Interviewer: The target is an amidase domain-containing protein from Lactobacillus.

Target sequence: MKAGDILVCYGTSSSSNSIPNHVGHAAIASSSSHILEMPNIWSHATHVGKASWFAKHTKGKDYVAVYRVKKHPHYAEDAAGYAYHDMYINNNPKYLLSPNLYDRTTSYCSKYVYCAWYYGATKDSVKHYNTGHYVLPHSFIGNWKGSFVASYVYKVTEY

Starting minibinder: QAETAEERLQREERDDGADGRLNSLVEKVRGSDSEALLEDVGRRVSRMLQALLLFEVLAMSPDLSPKARAIFARRAEEARRRQ

Predicted starting complex, target first:
Amino acid sequence: MKAGDILVCYGTSSSSNSIPNHVGHAAIASSSSHILEMPNIWSHATHVGKASWFAKHTKGKDYVAVYRVKKHPHYAEDAAGYAYHDMYINNNPKYLLSPNLYDRTTSYCSKYVYCAWYYGATKDSVKHYNTGHYVLPHSFIGNWKGSFVASYVYKVTEY
Amino acid sequence: QAETAEERLQREERDDGADGRLNSLVEKVRGSDSEALLEDVGRRVSRMLQALLLFEVLAMSPDLSPKARAIFARRAEEARRRQ
């Protein structure tokens, strides 16, 4: 895991065995050891250790897919730095599924990742994921071509 | 496409109003076990662009009762079928 990696969570909620997690969840690696995310509704951003985070998201049939913008390692570091310093430390956003993709006083799982790359790296890195109002966790897996494509690196099924 | 400063201000004002309405609906659900209230919120959310996102987030929330999570999990499934 490297700074700027995009982490996409898949699986079914163990609290609702009848409903698969089709939307998923997204987070951004701040470093090789820590993860930044908007963990759930009514929360603020959190910065957690890799071990506890992966253990939480690999229960049962759940897994995490790790994506990396391989052609821009320095922009990935810039996005991670922005996610930590400007978003987690300074903005401290509260969870809200707001239609405003660019206001950083509120956020949600995939918007957190989007804003980290948009403002921390460059708008050209992620603006193609913008569908007008919301970005989804699976948007980062998309068919977009170019040097900023986030490529699958590995999957974590247990930790 | 460049957005003018005036257009940006108008969009930000609209977004602030929508945020206030969304937060109000979400706070009604927080800590509620009222099936009537949960179903009413579910109906109102179902008309929103973010319906699926919100239903899935609510269905997985540790801050809701199993009953509330089940109601929103059913609505998430219904929203997925419409895609």
């Amino acid at each position: 895991m490297k700074a700027g990696d995009i982490l996409v969570c898949y699986g079914t909620s163990s609290s609702s065995n009848s409903i698969p997690n089709h939307v998923g969840h997204a987070a951004i690696a701040s470093s090789s050891s820590h993860i930044l995310e908007m963990p759930n509704i009514w929360s603020h951003a959190t910065h957690v250790g890799k071990a506890s985070w992966f253990a939480k998201h690999t229960k049962g049939k759940d897994y995490v897919a790790v994506y990396r913008v391989k052609k821009h390692p320095h922009y990935a570091e810039d996005a991670a730095g922005y996610a930590y310093h400007d978003m987690y430390i300074n903005n401290n956003p509260k969870y809200l599924l707001s239609p405003n993709l660019y206001d950083r006083t509120t956020s949600y799982c995939s918007k957190y990742v989007y804003c980290a790359w948009y403002y921390g790296a460059t708008k050209d890195s992620v603006k193609h994921y913008n569908t007008g109002h919301y970005v989804l966790p699976h948007s980062f897996i998309g068919n977009w071509k170019g040097s900023f494509v986030a490529s699958y690196v590995y999957k974590v099924t247990e930790y | 496409q460049a957005e003018t400063a005036e257009e940006r201000l108008q969009r930000e004002e609209r977004d602030d109003g929508a945020d206030g309405r969304l937060n109000s609906l979400v706070e009604k659900v927080r800590g509620s076990d009222s099936e009537a209230l949960l179903e009413d919120v579910g109906r109102r959310v179902s008309r929103m662009l973010q319906a699926l996102l919100l239903f899935e987030v609510l269905a997985m929330s540790p801050d809701l009762s199993p009953k509330a999570r089940a109601i929103f999990a059913r609505r998430a499934e219904e929203a997925r079928r419409r895609q």

Designer: Every structure and outcome here is a computed prediction, and none is measured in an assay.

Interviewer: The binder's Ser61 grazes the target's Ile41 and Trp42, while its Ala73 has no stable contact. Should I prioritize S61D/A73S?

Designer: No, predicted binding falls sharply, and no reliable pose emerges. A charge beside those hydrophobic residues may be unwelcome, but either mutation could be responsible.

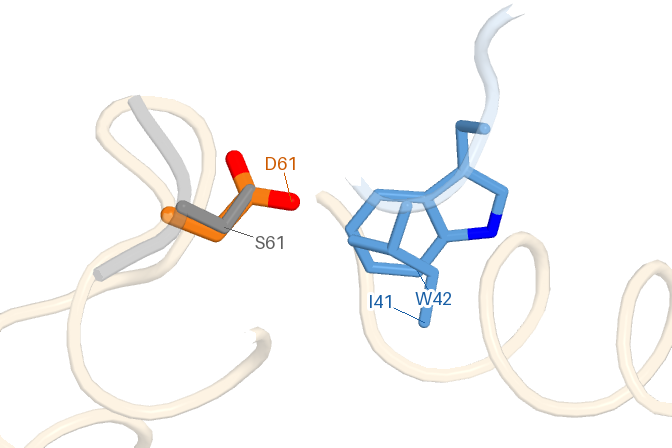
S61D overlaid on the earlier pose near Ile41 and Trp42, with the old side chain gray, the new one orange and target residues blue. Each close-up shows one of several predicted models, with close polar atoms joined by dashes; the text goes by what most predictions agree on, which may be fewer bonds.

Interviewer: Asn23 brushes the target's Lys94 and Leu96. Does N23E help or hurt?

Designer: It hurts predicted binding badly, leaving the pose uncertain. Glutamate might seem a natural partner for lysine, and the contacts don't explain the loss.

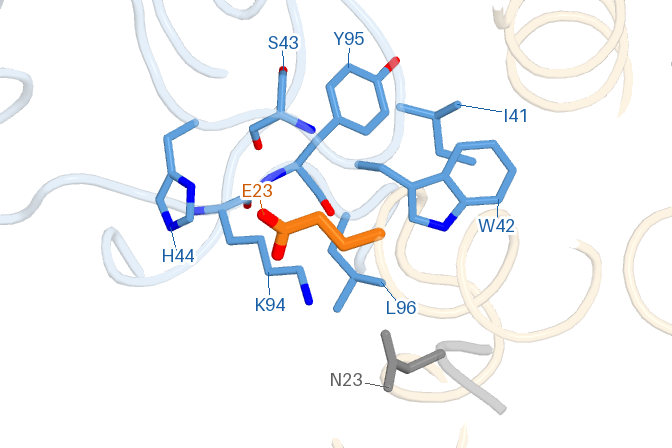
N23E overlaid on the earlier pose near the target's Lys94 and Leu96.

Interviewer: Ala18 just reaches the target's Pro99, Leu22 rests on its Leu96 and Leu97, and Leu53 on its Val23, Leu97, Tyr134 and Leu136. Is A18L/L22M/L53M a gain-of-binding mutant?

Designer: No, it is predicted to lose binding and has no dependable pose. Flexible methionines may fit this hydrophobic patch less snugly, though A18L could also contribute.

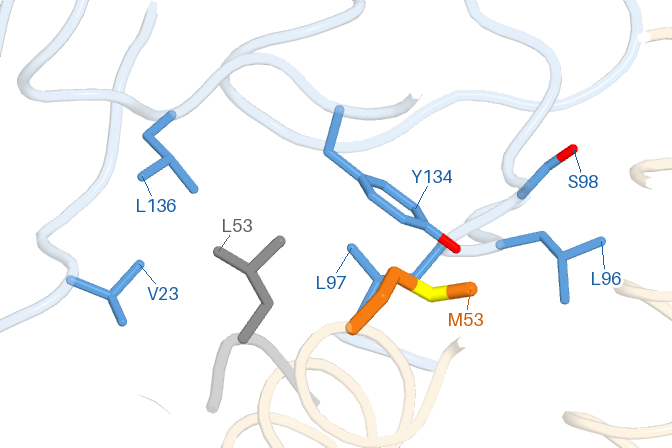
L53M overlaid on the earlier pose among the target's Val23, Leu97, Tyr134 and Leu136.

Interviewer: Gln50 hydrogen-bonds to the target's Tyr134 and Leu97 backbone. Should I prioritize L22A/Q50L/A73V, which also changes the packed Leu22 and the noncontacting Ala73?

Designer: No, expected binding drops steeply, without a clear pose. Leucine's side chain cannot make those bonds and alanine offers less packing, so there are several plausible causes.

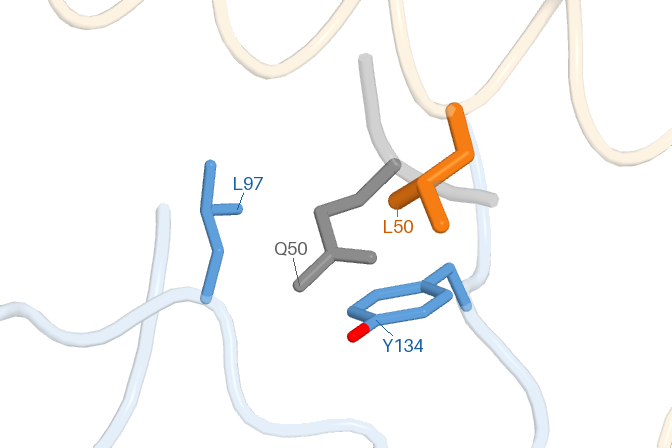
Q50L beside the target's Leu97 and Tyr134.

Interviewer: Asp15 skims the target's Pro99 and Asn100, Leu49 lies against its His133, and Ser61 is near its Trp42. Does D15R/L49P/S61A help or hurt?

Designer: It hurts greatly in the prediction, and the binder finds no settled position. Proline might distort the loop leading into Gln50, but its effect isn't isolated.

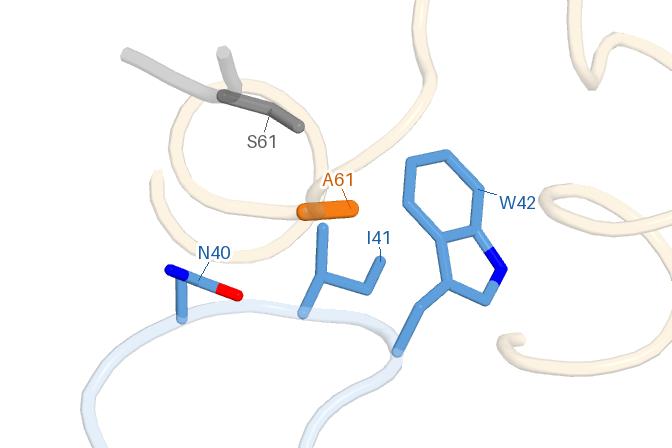
S61A overlaid on the earlier pose near the target's Ile41 and Trp42.

Interviewer: Glu56 contacts the target's His22 and Val23, hydrogen-bonding to the Val23 backbone. Does E56A gain binding?

Designer: No, the predicted loss is large, with no trustworthy pose. This target loop probably needs a side chain long and polar enough to bond to its backbone.

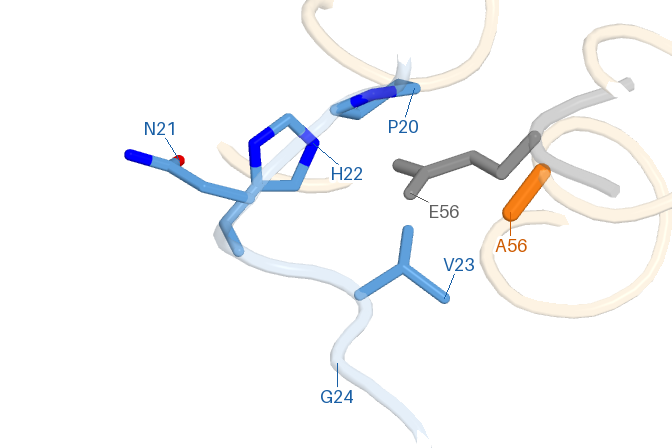
E56A beside the target's His22 and Val23.

Interviewer: Val26 sits against the target's Ile41 and Trp42, and Ala73 lacks a regular partner. Should I prioritize V26I/A73R?

Designer: No, modelled binding falls. Ile26 keeps Ile41 but loses Trp42, Arg73 finds no lasting contact, and the binder's Leu52 leaves the target's Val23. The larger isoleucine may shift the fit, though A73R could matter too.

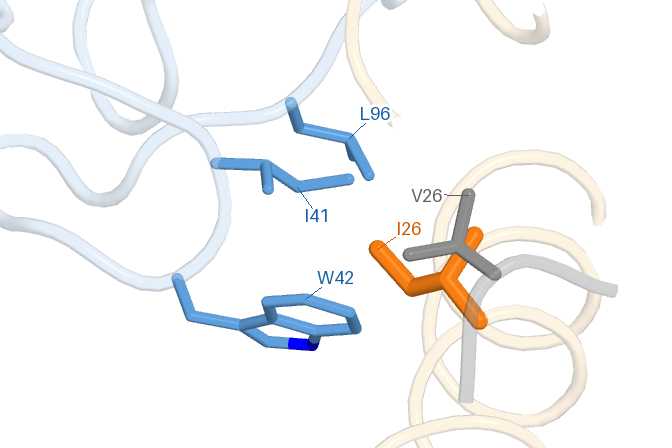
V26I near the target's Ile41 and Trp42.

Interviewer: Arg30 lies against the target's Trp42. Does R30H help or hurt?

Designer: It hurts predicted binding severely, and the pose is unresolved. Arginine's long, positive side chain suits an aromatic ring, and shorter, mostly neutral histidine probably cannot replace it.

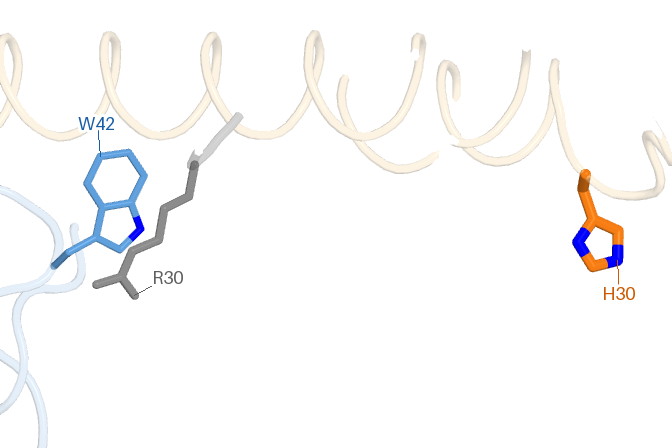
R30H overlaid on the earlier pose beside the target's Trp42.

Interviewer: Glu56 bonds to the target's Val23 backbone, Leu58 touches its Ile41 and Trp42, and Asp63 also meets Trp42. Is E56Q/L58F/D63E a gain-of-binding mutant?

Designer: Yes, it gains predicted binding and becomes the best design so far. Gln56 hydrogen-bonds to the target's Pro20 and His22 backbone and contacts Asn21 and Val23, while Phe58 and Glu63 keep their partners. Glutamine can donate bonds to backbone carbonyls, and phenylalanine offers more hydrophobic surface. Either could help, but the credit is shared among all three.

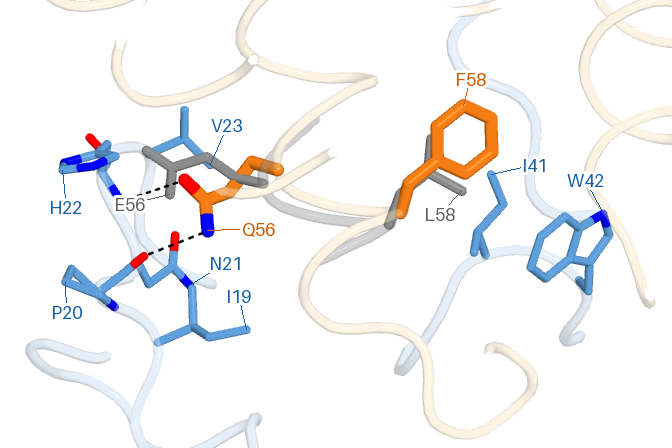
E56Q and L58F with the target's Pro20, His22, Ile41 and Trp42.

Interviewer: In that design, Glu27 hydrogen-bonds to the target's Trp42, and Leu54 leans on its Leu97. Should I prioritize E27G/L54G?

Designer: No, computed binding plunges, and no convincing pose remains. Both side chains disappear, and glycine may also loosen both helices.

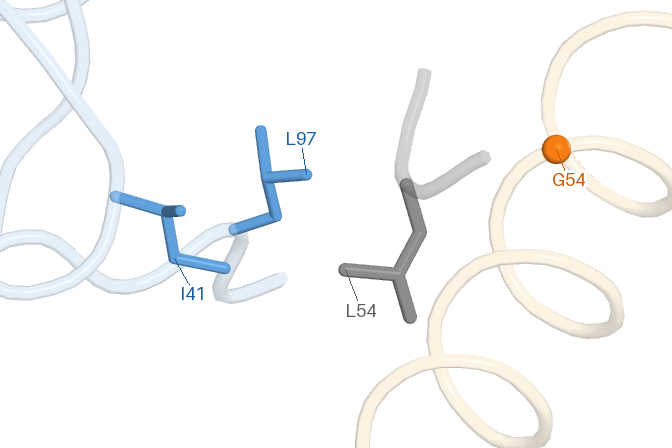
L54G overlaid on the earlier pose near the target's Ile41 and Leu97.

Interviewer: Asp19 touches the target's Leu96 and hydrogen-bonds to its Ser98, but sits near its similarly charged Asp103. Does D19L help or hurt?

Designer: It hurts badly in the model, which cannot place the binder reliably. The bond to Ser98 seems worth more than relieving the repulsion.

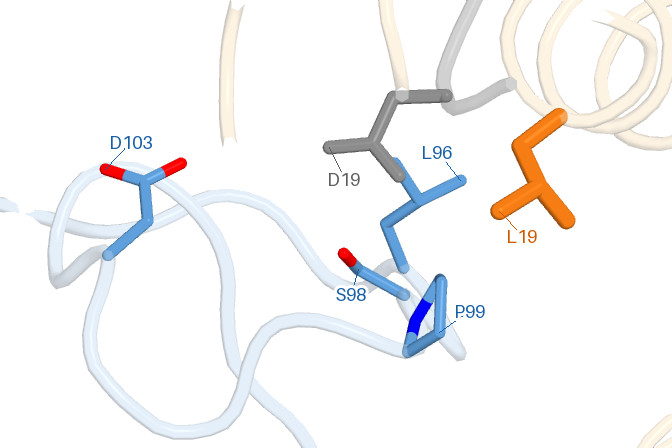
D19L overlaid on the earlier pose near the target's Leu96, Ser98 and Asp103.

Interviewer: Val57 now rests on the target's Ile41. Does V57A gain binding?

Designer: Yes, it is predicted to, and it becomes the best design so far. Ala57 touches both Ile41 and the target's Tyr95. Farther off, the binder's Glu7 and Gln10 reach the target's Tyr102, and its Arg14 packs against Asp103. The smaller side chain may let the whole binder settle closer.

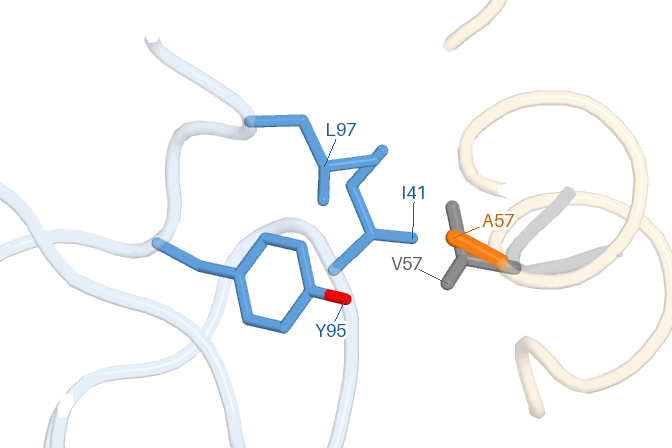
V57A among the target's Ile41, Tyr95 and Leu97.

Interviewer: Arg14 touches the target's Asn100 and forms a salt bridge with its Asp103. Gln56 holds the Pro20 and His22 backbone, and Pro62 meets the target's Asn40. Should I prioritize R14H/Q56N/P62Q?

Designer: No, predicted binding is far weaker, with the pose in doubt. Asparagine may be too short to reach the backbone, consistent with E56A, but the other mutations could contribute.

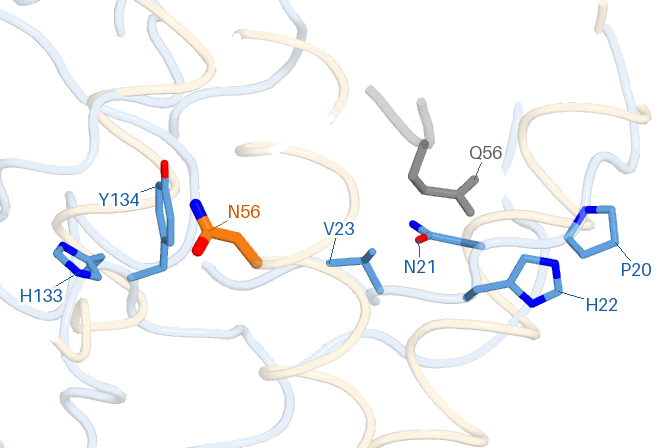
Q56N overlaid on the earlier pose beside the target's Pro20 and His22.

Interviewer: Ala76 makes only glancing contact with the target's His22. Does A76P help or hurt?

Designer: It hurts expected binding greatly, giving no credible pose. Proline probably disrupts this binder helix, which would matter more than the faint contact.

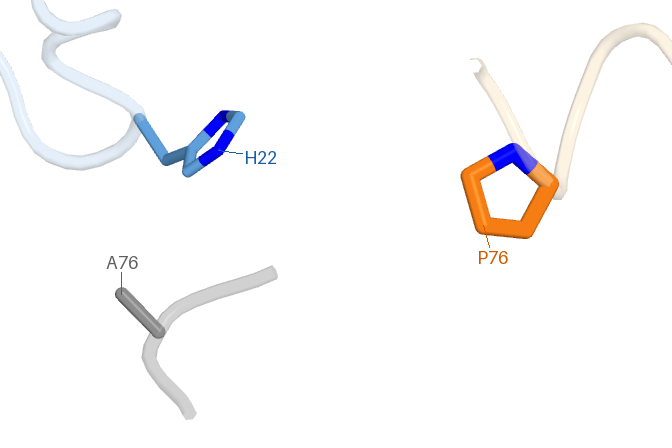
A76P overlaid on the earlier pose near the target's His22.

Interviewer: Arg14 has its Asn100 contact and Asp103 salt bridge, and Met60 lies on the target's Ser13 and Asn21. Is R14L/M60L a gain-of-binding mutant?

Designer: Yes, predicted binding rises, making it the best design so far. Leu14 packs against the target's Pro99, Asn100 and His133, Leu60 adds its Ile19, and Gln56 now also presses on His22. Broader packing appears to outweigh the lost salt bridge, though neither mutation is isolated.

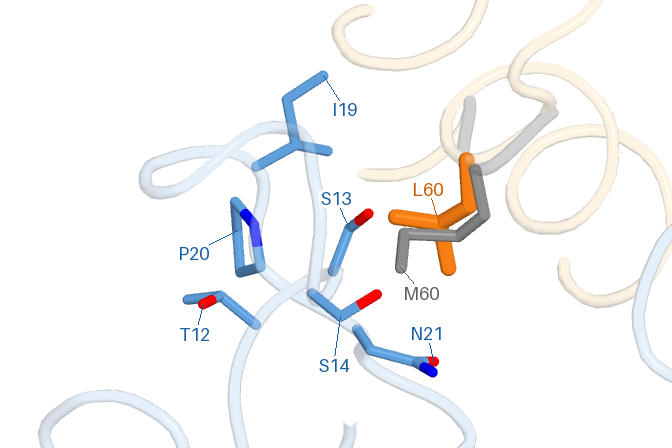
M60L beside the target's Ser13, Ile19 and Asn21.

Interviewer: Ser61 now nestles against the target's Trp42. Should I prioritize S61R?

Designer: No, modelled binding collapses, with no well-defined pose. Arginine may crowd the site. Aspartate and alanine also appear in much weaker mutants, so serine's small, neutral hydroxyl may suit this loop, although those two came with other mutations.

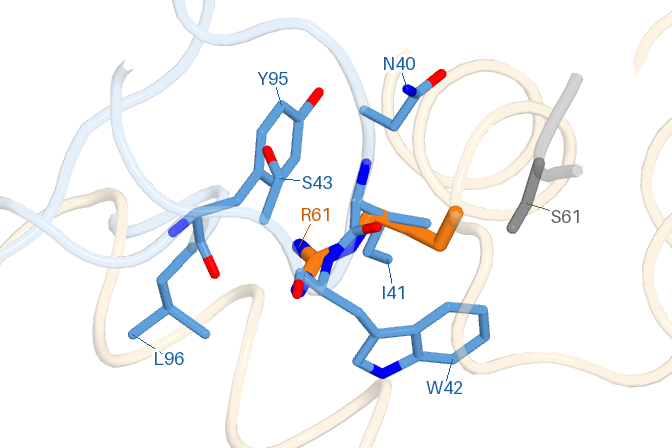
S61R overlaid on the earlier pose near the target's Ile41 and Trp42.

Interviewer: Ala57 touches the target's Ile41 and Tyr95, and Leu60 its Ser13, Ile19 and Asn21. Does A57V/L60F help or hurt?

Designer: It hurts predicted binding. Val57 loses Tyr95, and Phe60 trades its partners for His22. The binder's Val26 backbone gains a hydrogen bond to Trp42, but Glu27 loses its own, while Leu52 and Leu53 slip off the target's Val23 and Leu97, respectively. The added bulk probably shifts the helix, consistent with the earlier gain from V57A.

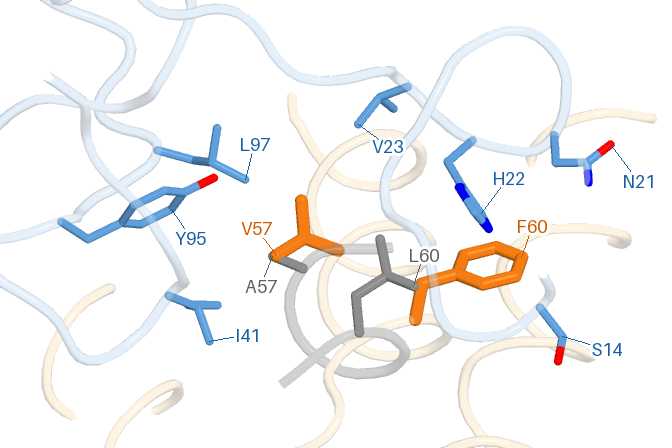
A57V and L60F with the target's Asn21, His22, Ile41 and Tyr95.

Interviewer: Which design is best overall?

Designer: The one carrying R14L/E56Q/V57A/L58F/M60L/D63E. Its predicted binding is far better than the starting design's, and its modelled interface is confident.

Final sequence: QAETAEERLQREELDDGADGRLNSLVEKVRGSDSEALLEDVGRRVSRMLQALLLFQAFALSPELSPKARAIFARRAEEARRRQ

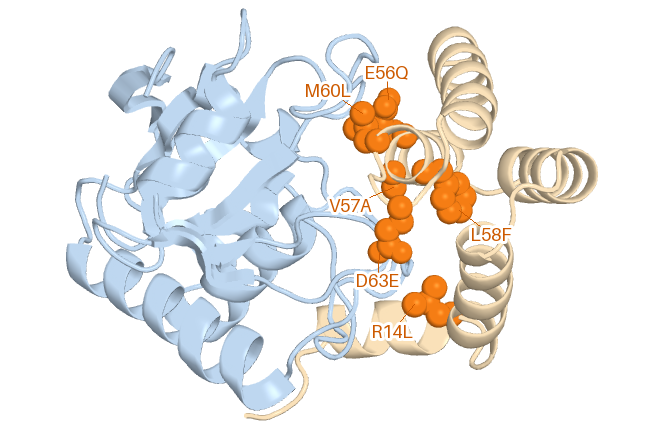
The whole final complex, with the target pale blue, the binder pale orange and side chains that differ from the start as orange spheres.

Interviewer: What does this target want from a binder?

Designer: The predictions favor hydrophobic packing on two patches. The binder's Val26 and Phe58 cover the target's Ile41 and Trp42, with Arg30 and Ser61 also against the tryptophan. Leu22, Leu53 and Leu54 gather around the target's Leu97. Leucines at binder positions 14 and 60 extend the packing, and position 57 does better small.

They also favor well-placed polar groups: Asp19 for the target's Ser98, Gln50 for its Tyr134 and Leu97 backbone, and a long polar residue at 56, glutamine in the best design, for the backbone around its His22. Binder Glu7 and Gln10 add contacts around the target's Tyr102.

They disfavor shortening residues 30 or 56, glutamate at 23, leucine at 19, arginine at 61, and proline or glycine within the helices. The preferences at 14, 22, 26, 50, 53, 54, 58 and 60, and the caution about glycine, are less certain because they rest on combined mutations.